# Editing a nanobody against a Planctomycetota phosphoesterase

The target is a phosphoesterase from Planctomycetota, possibly a single domain of a larger protein.

Target sequence: MLIGVMSDTHDNLPKIAAALQLFAGRGVAVILHAGDYVAPFALKLLLKTGIPLVGVLGNNDGERAGLKALCATLYDPPHRLHLGGRLVLLTHDPAGLPSQPEADLIVHGHTHSACIERGEPLVVNPGEAGGWLTGTCTVGVVDLDTMQAEIADLGPQETTPI

The site spans helical residues from Leu13 to Ala24 and from Pro40 to Lys48, with nearby loop residues including Ala39, Thr49, Glu63 and Trp132.

Starting nanobody: QVQLQESGGGLVQAGGSLRLSCAASAAISSDDVFGWYRQAPGKERAAAAAAIGDDETYAADSVKGRFTISRDNAKNTVYLQMNSLKPEDTAVYYCAAVKFPGLISGYWGQGTQVTVSS

Predicted structure:
């Protein structure tokens, strides 16, 4: 089972579109979103392709009721789920997790810095899909059968004012 | 490739109004998503308003009640009506679009300057 992982989309409609196009082209079965959507309109775009989405709320997600009204699978972090025979821990800010959380995969965001920490558990930060903070737009793809992960580049911030 | 061209920016007194236009080079469908963004000097670009298809709109809290996004699919144009303008609304305004259905694609306009003088 191939999953898409993303975080920190921050209302960037063109980069959300690039992420969805990449996930559809890879045959991603489920999207995990680690938070910071931020507005309901951005979540609405994420949902238009029909790829199932499970997410947590991030620290900038102030319109919680509006977001939850659009998507029944948005949870308060941390959220644990069984997916593809794996135990997955989905959170936004990894601070406050125990030193040895019980999971096969941890997906988080918040830092805007893409990172894969191989081991048990596998830890994936997909980076920021929105690219507003770093100028780098990334998502993750994880194969739950092999537990292999990659960071995929969505291309540069197309609207860079530089 | 779809091109977006903003127009209607300029200098306006505080309390005044402007209407921005975003002309698309391709046909607009009822499934397409549009956004207006602004970038003030020294600030990051932020969403001001969005239209999801023909009948759903959003406005950021800072402009809610003052800014209204609309679309005219027959003219391939999206609008931002800006009322009760404040000096804090001074920014470069950008149009963005996501084309549907089929292969999803996103596009940015070049931006138009809005300056609100006190």
């Amino acid at each position: 089972m191939l999953i898409g992982v993303m975080s920190d989309t921050h209302d960037n409609l063109p980069k959300i579109a690039a992420a969805l196009q990449l996930f559809a082209g890879r045959g991603v079965a489920v999207i995990l979103h680690a938070g910071d959507y931020v507005a309901p309109f951005a979540l609405k775009l994420l949902l238009k392709t029909g790829i199932p989405l499970v997410g947590v709320l991030g620290n900038n997600d102030g319109e919680r009721a509006g977001l939850k009204a659009l998507c029944a699978t948005l949870y308060d972090p941390p959220h644990r789920l069984h997916l593809g025979g794996r135990l997955v821990l989905l959170t936004h800010d990894p601070a406050g997790l125990p030193s040895q959380p019980e999971a096969d995969l941890i997906v988080h965001g918040h830092t805007h810095s893409a990172c894969i920490e191989r081991g048990e558990p596998l830890v994936v930060n997909p980076g920021e899909a929105g690219g507003w903070l770093t100028g780098t737009c990334t998502v993750g793809v994880v194969d739950l059968d092999t537990m292999q992960a990659e960071i995929a580049d969505l291309g540069p911030q197309e609207t860079t004012p530089i | 490739q779809v091109q977006l061209q903003e127009s209607g920016g300029g200098l306006v007194q505080a309390g005044g109004s402007l209407r921005l236009s975003c002309a698309a080079s391709a046909a607009i469908s009822s499934d397409d998503v549009f956004g207006w963004y602004r970038q003030a000097p020294g600030k990051e670009r932020a969403a001001a308003a969005a239209a999801i298809g023909d009948d759903e709109t959003y406005a950021a809290d800072s402009v809610k009640g003052r800014f209204t996004i609309s679309r005219d699919n027959a003219k391939n144009t999206v609008y931002l009506q800006m009322n009760s303008l404040k000096p804090e609304d001074t920014a470069v305004y950008y149009c963005a679009a996501v084309k549907f259905p089929g292969l999803i694609s996103g596009y940015w306009g070049q931006g138009t300057q809005v300056t609100v003088s006190s």

All structures and binding effects here are computed, not measured. Numbering is sequential along each chain, with no antibody scheme. Each round edits the binder and is compared with the template, the best design so far.

## Round 1: Ile104Pro

Ile104 in CDR3 rests against the target's Ala17, Leu20 and Thr49. The prediction is that Ile104Pro strengthens binding, and it becomes the template. Proline keeps those contacts and adds a backbone hydrogen bond to target Gln21, which binder Ser105 now also bonds. The ring may favor a suitable loop shape.

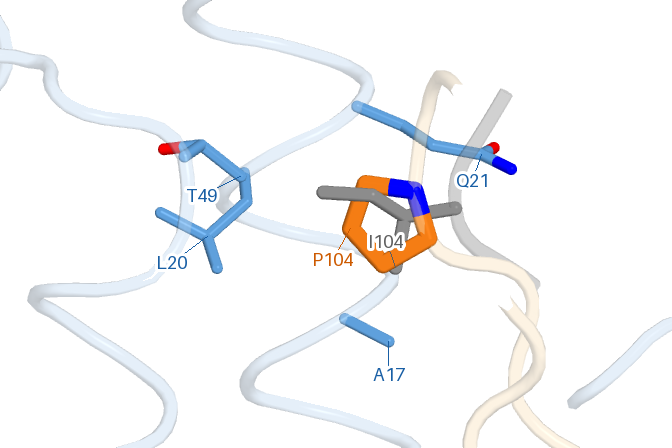
Ile104Pro near Ala17, Leu20, Gln21 and Thr49, with the old side chain gray, the new orange and target residues blue. Only one of the repeated predictions is pictured each time, with dashes for its possible hydrogen bonds; the text follows the consensus of the predictions, so the two can differ.

## Round 2: Tyr58Ile, Val98Ser and Ser105Asp

Tyr58 in CDR2 covers target Ala39 and Phe41. In CDR3, Val98 meets target Leu13, Ala17 and Leu45, and Ser105 bonds to Gln21. The predicted outcome is a large loss of binding, so the template stays. No reliable bound structure emerges. Lost hydrophobic contact is a plausible cause, but no single edit can be blamed.

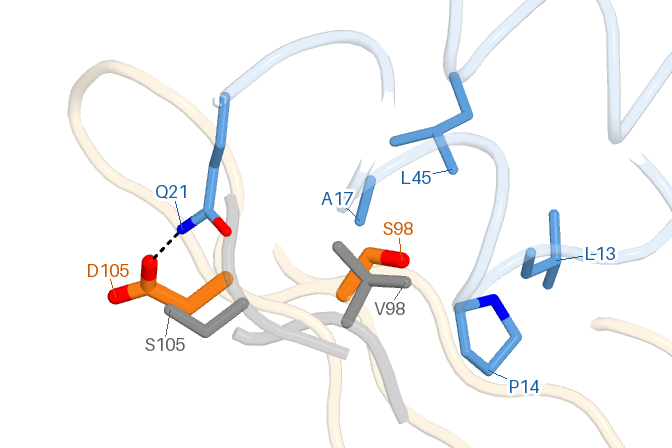
Val98Ser and Ser105Asp near target Leu13, Ala17, Gln21 and Leu45.

## Round 3: Tyr58Val

Tyr58, lying over target Ala39 and Phe41, now changes alone. The Tyr58Val variant is expected to bind much less strongly and is dropped. Valine touches Phe41 but misses Ala39, and binder Asp31 loses its backbone hydrogen bond to target Lys48. This patch seems to need a broader side chain.

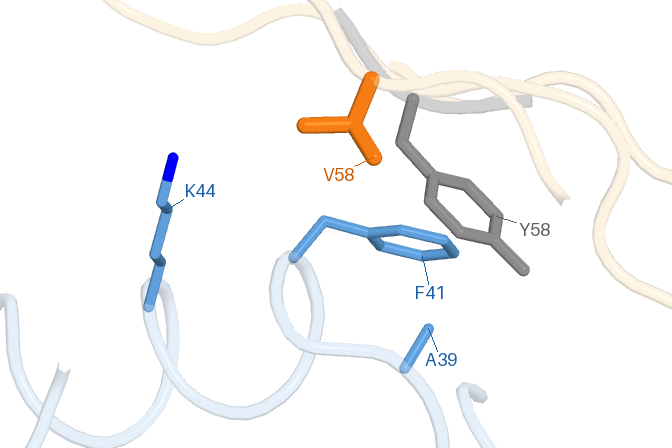
Tyr58Val near target Ala39, Phe41 and Lys44.

## Round 4: Asp55Gly, Lys99Phe and Pro101Arg

Asp55 in CDR2 and Lys99 and Pro101 in CDR3 make no lasting contact with the target. Once these edits are in place, the binder is predicted to bind more tightly, and all three join the template. The new residues also lack steady contacts, so the interface neither explains the gain nor shows which edit matters.

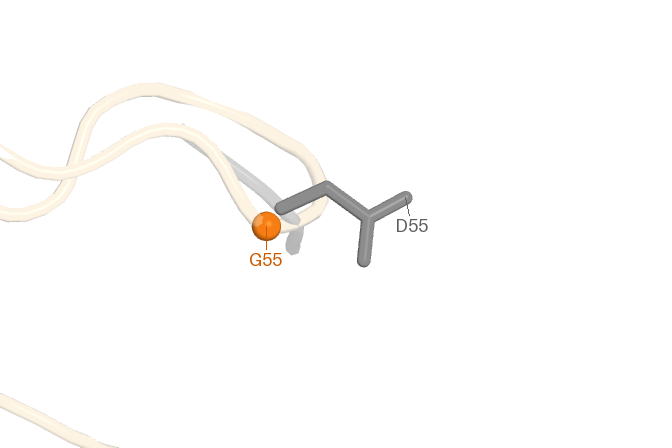
Asp55Gly, with no target residue close enough to draw.

## Round 5: Phe100Trp

Phe100 in CDR3 lies against target Leu45 and Lys48. The prediction is that Phe100Trp leaves binding essentially unchanged, and the template keeps phenylalanine. Tryptophan also reaches target Thr49, but binder Pro104 loses that contact, so the larger ring may merely take over surface already covered.

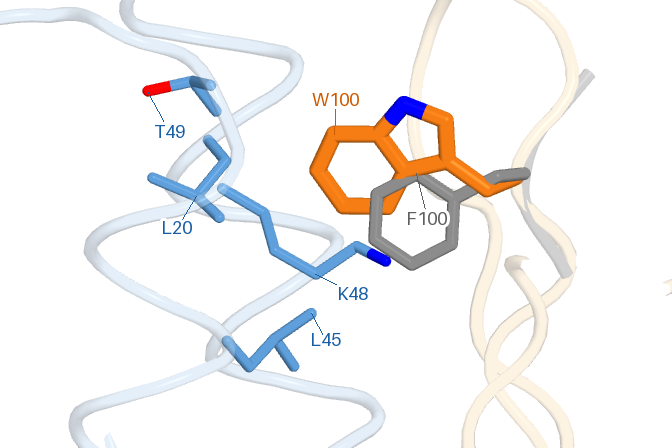
Phe100Trp near target Leu45, Lys48 and Thr49.

## Round 6: Asp31Tyr, Val33Phe and Phe100Asp

In CDR1, Asp31 has a backbone hydrogen bond to target Lys48, and Val33 touches Leu13 and Lys48. Phe100 meets target Leu45 and Lys48. The computed outcome is a loss of binding, and the edits are dropped.

Tyr31 only grazes Lys48, while Phe33 spreads onto Lys44 and Leu45. Asp100 forms a salt bridge with Lys48 but gives up Leu45. An exposed charge pair may be a poor trade for aromatic packing, though the edits cannot be separated.

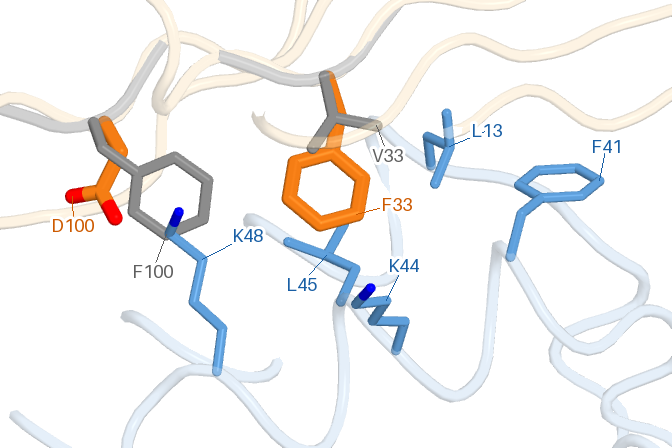
Val33Phe and Phe100Asp near target Leu13, Lys44, Leu45 and Lys48.

## Round 7: Tyr58Trp

Tyr58 still covers target Ala39 and Phe41. The Tyr58Trp variant is predicted to bind more strongly and becomes the template. Tryptophan keeps both contacts and hydrogen-bonds to target Glu63, while binder Asp61 no longer sits close to that like charge. A broad ring with an NH donor seems suited to a hydrophobic patch with an acidic edge.

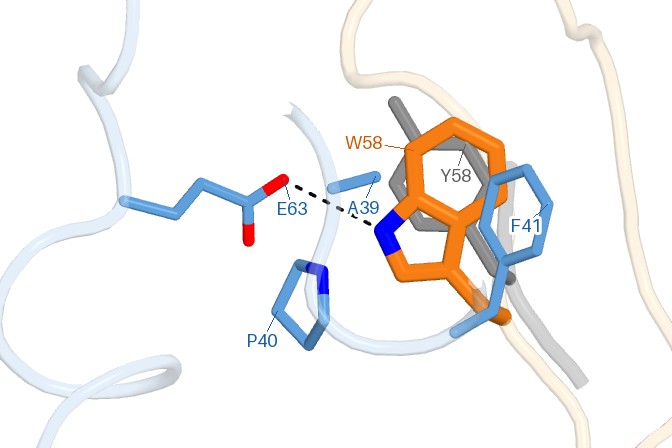
Tyr58Trp near target Ala39, Phe41 and Glu63.

## Round 8: Ala50Trp

Ala50 in CDR2 sits against target Phe41. Once Ala50Trp is in place, the binder is expected to bind far more loosely, so alanine stays. The complex cannot be modelled with confidence. Most likely, tryptophan fills space that Phe41 needs.

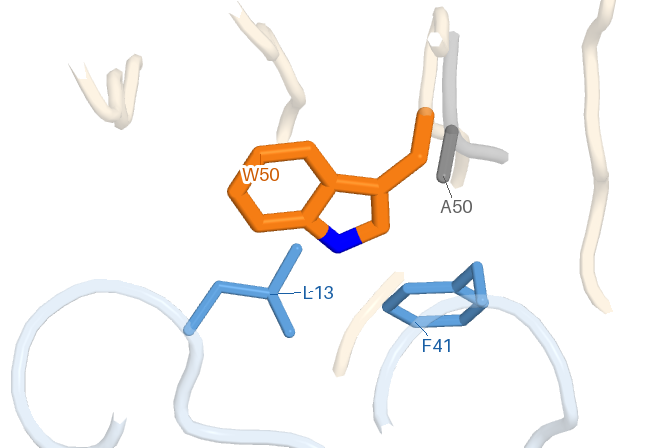
Ala50Trp near target Leu13 and Phe41.

## Round 9: Ser105Tyr

In the current template, Ser105 only brushes target Ala17 and Gln21. Ser105Tyr is predicted to leave binding about where it was, and serine is kept. Tyrosine leans on Gln21, but contact with this polar side chain apparently adds little.

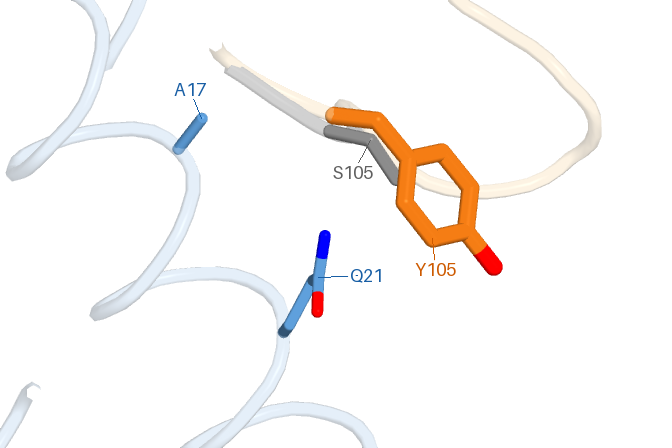
Ser105Tyr near target Ala17 and Gln21.

## Round 10: Val98Leu

Val98 nestles among target Leu13, Ala17 and Leu45. The predicted outcome of Val98Leu is a large loss of binding, and the template stands. Leucine retains only Ala17, and binder framework residue Tyr37 loses its hydrogen bond to the Leu13 backbone. The longer side chain seems to fit poorly and disturb its surroundings, despite being hydrophobic.

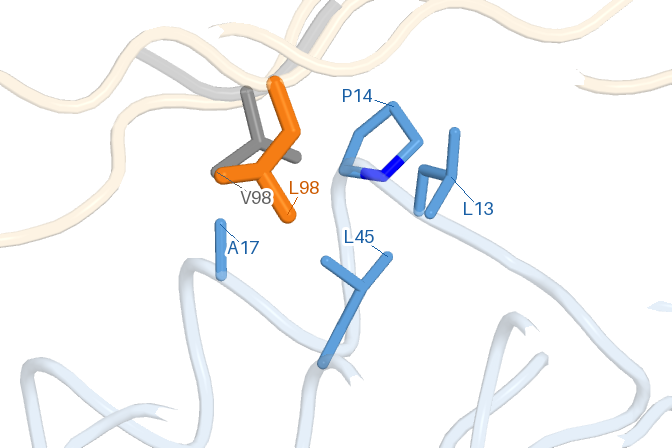
Val98Leu near target Leu13, Ala17 and Leu45.

## Round 11: Val33Leu, Leu103Pro and Pro104Leu

Val33 touches target Leu13, and Leu103 in CDR3 rests on Gln21. Pro104 meets target Ala17, Leu20 and Thr49 and bonds to Gln21. This variant is expected to bind much less strongly and is set aside.

Leu33 trades Leu13 for Leu45 and Lys48, Pro103 hardly reaches Gln21, and Leu104 lacks both Thr49 and the hydrogen bond. Binder Tyr37 also stops packing against Leu13. Either loop could be responsible.

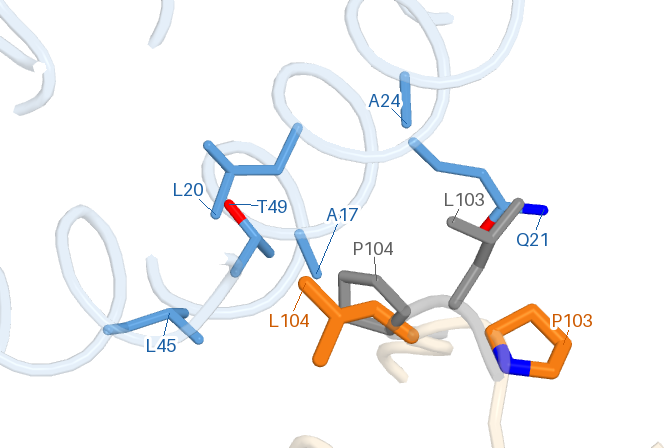
Pro104Leu and Leu103Pro near target Ala17, Leu20, Gln21 and Thr49.

## Round 12: Pro104Ile

This edit restores the starting residue where Pro104 contacts target Ala17, Leu20, Gln21 and Thr49. Once isoleucine is back, the binder is predicted to bind much as before, so proline stays. Ile104 loses Thr49 but rests against Gln21 and keeps the backbone hydrogen bond. That bond evidently does not require proline, whose earlier advantage may depend on the surrounding sequence.

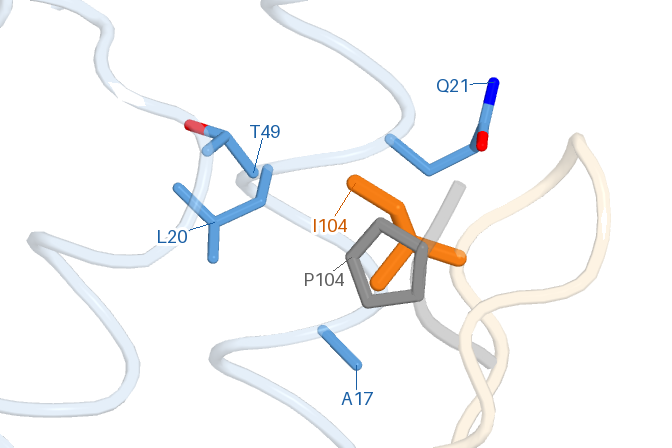
Pro104Ile near target Ala17, Leu20, Gln21 and Thr49.

## Round 13: Glu56Asp, Pro104Ile and Ser105Tyr

Glu56 in CDR2 lies along target Lys44 and forms a salt bridge with it. Pro104 contacts target Ala17, Leu20, Gln21 and Thr49, while Ser105 skims Ala17 and Gln21. The prediction is that these edits leave binding roughly unchanged, and none is carried forward.

Asp56 keeps the salt bridge, Ile104 keeps the Gln21 bond, and Tyr105 only skims Ala17. Binder Trp58 loses its bond to Glu63, suggesting that this bond is not essential.

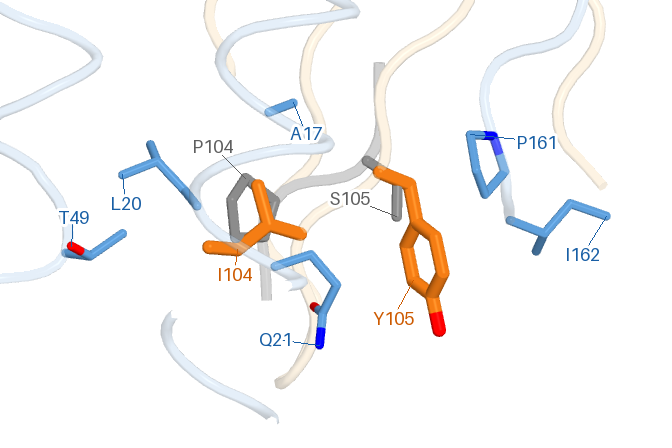
Pro104Ile and Ser105Tyr near target Ala17, Leu20, Gln21 and Thr49.

## Round 14: Asp31Asn, Pro104Val and Gly106Tyr

Asp31 now only grazes target Lys48, and Gly106 in CDR3 lightly touches Pro14 and Ala17. Pro104 holds target Ala17, Leu20, Gln21 and Thr49. The modelled outcome is a large loss of binding, so the template is unchanged.

Asn31 hydrogen-bonds to Lys48, and Tyr106 presses against target Pro14, Ala17 and Ala18. Val104 keeps Ala17 and the Gln21 bond but loses Leu20 and Thr49. This round alone cannot assign the cause.

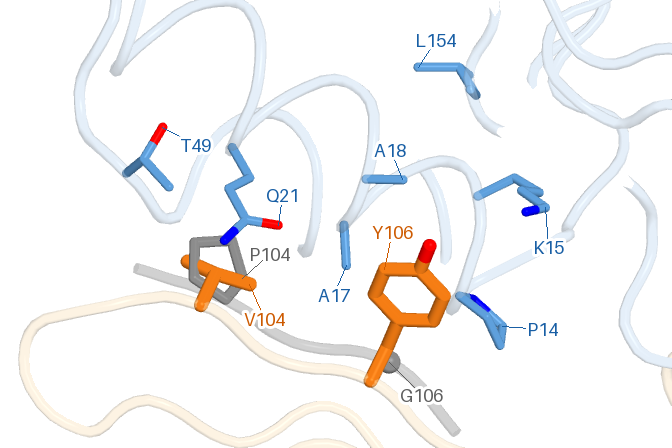
Pro104Val and Gly106Tyr near target Pro14, Ala17, Ala18 and Gln21.

## Round 15: Gly106Tyr

Gly106, just touching target Pro14 and Ala17, now changes alone. The Gly106Tyr variant is predicted to bind far less strongly and is dropped. Tyrosine again meets Pro14, Ala17 and Ala18, but binder Tyr37 loses its packing against Leu13, and Trp58 its bond to Glu63. Bulk here may push the binder out of position, which could also account for the previous round.

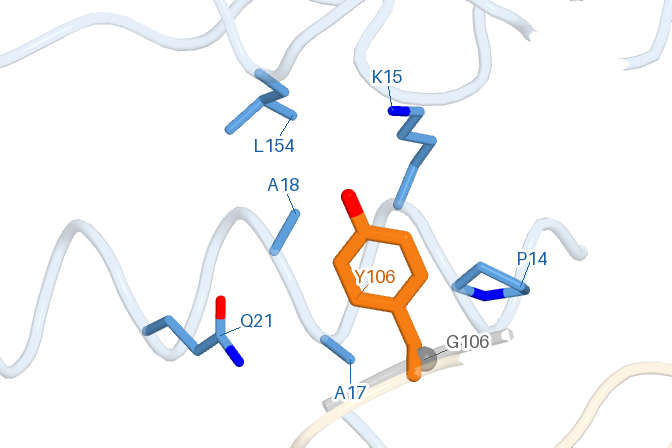
Gly106Tyr near target Pro14, Ala17 and Ala18.

## The final design

The best design is the template from round 7, carrying Asp55Gly, Tyr58Trp, Lys99Phe, Pro101Arg and Ile104Pro. It is predicted to bind far more strongly than the start, with a confidently modelled interface.

Final nanobody: QVQLQESGGGLVQAGGSLRLSCAASAAISSDDVFGWYRQAPGKERAAAAAAIGDGETWAADSVKGRFTISRDNAKNTVYLQMNSLKPEDTAVYYCAAVFFRGLPSGYWGQGTQVTVSS

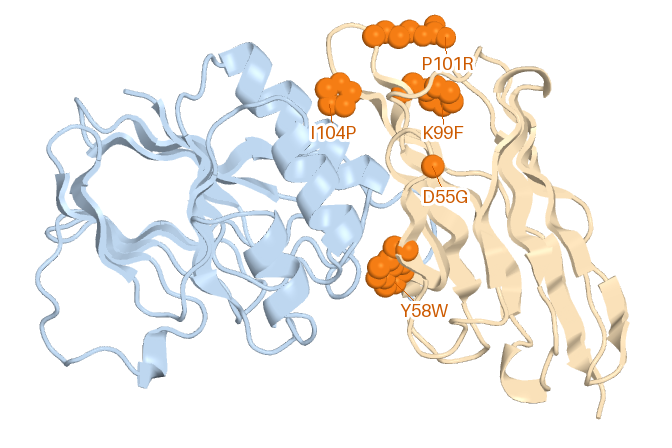
The final complex, with the target pale blue, the binder pale orange and changed side chains as orange spheres.

## What this target wants

The predictions favor a closely fitted hydrophobic interface. Over target Ala39 and Phe41, binder position 58 wants a large aromatic, with tryptophan best of those tried, while 50 should stay small. Valine at 98 fits among target Leu13, Ala17 and Leu45, and either phenylalanine or tryptophan at 100 covers Leu45 and Lys48. Proline or isoleucine at 104 serves target Ala17, Leu20 and Gln21, and either acidic residue at 56 pairs with Lys44.

Binder framework residues also carry the interface, though they were never varied: Tyr37 bonds to the backbone of target Asp11 and Leu13, Arg45 meets Trp132 and Thr159, and Trp108 meets Pro14 and Trp132.

The predictions argue against shrinking position 58, lengthening 98, or placing bulky aromatics at 50 or 106. New contacts seem to help little when they displace existing ones.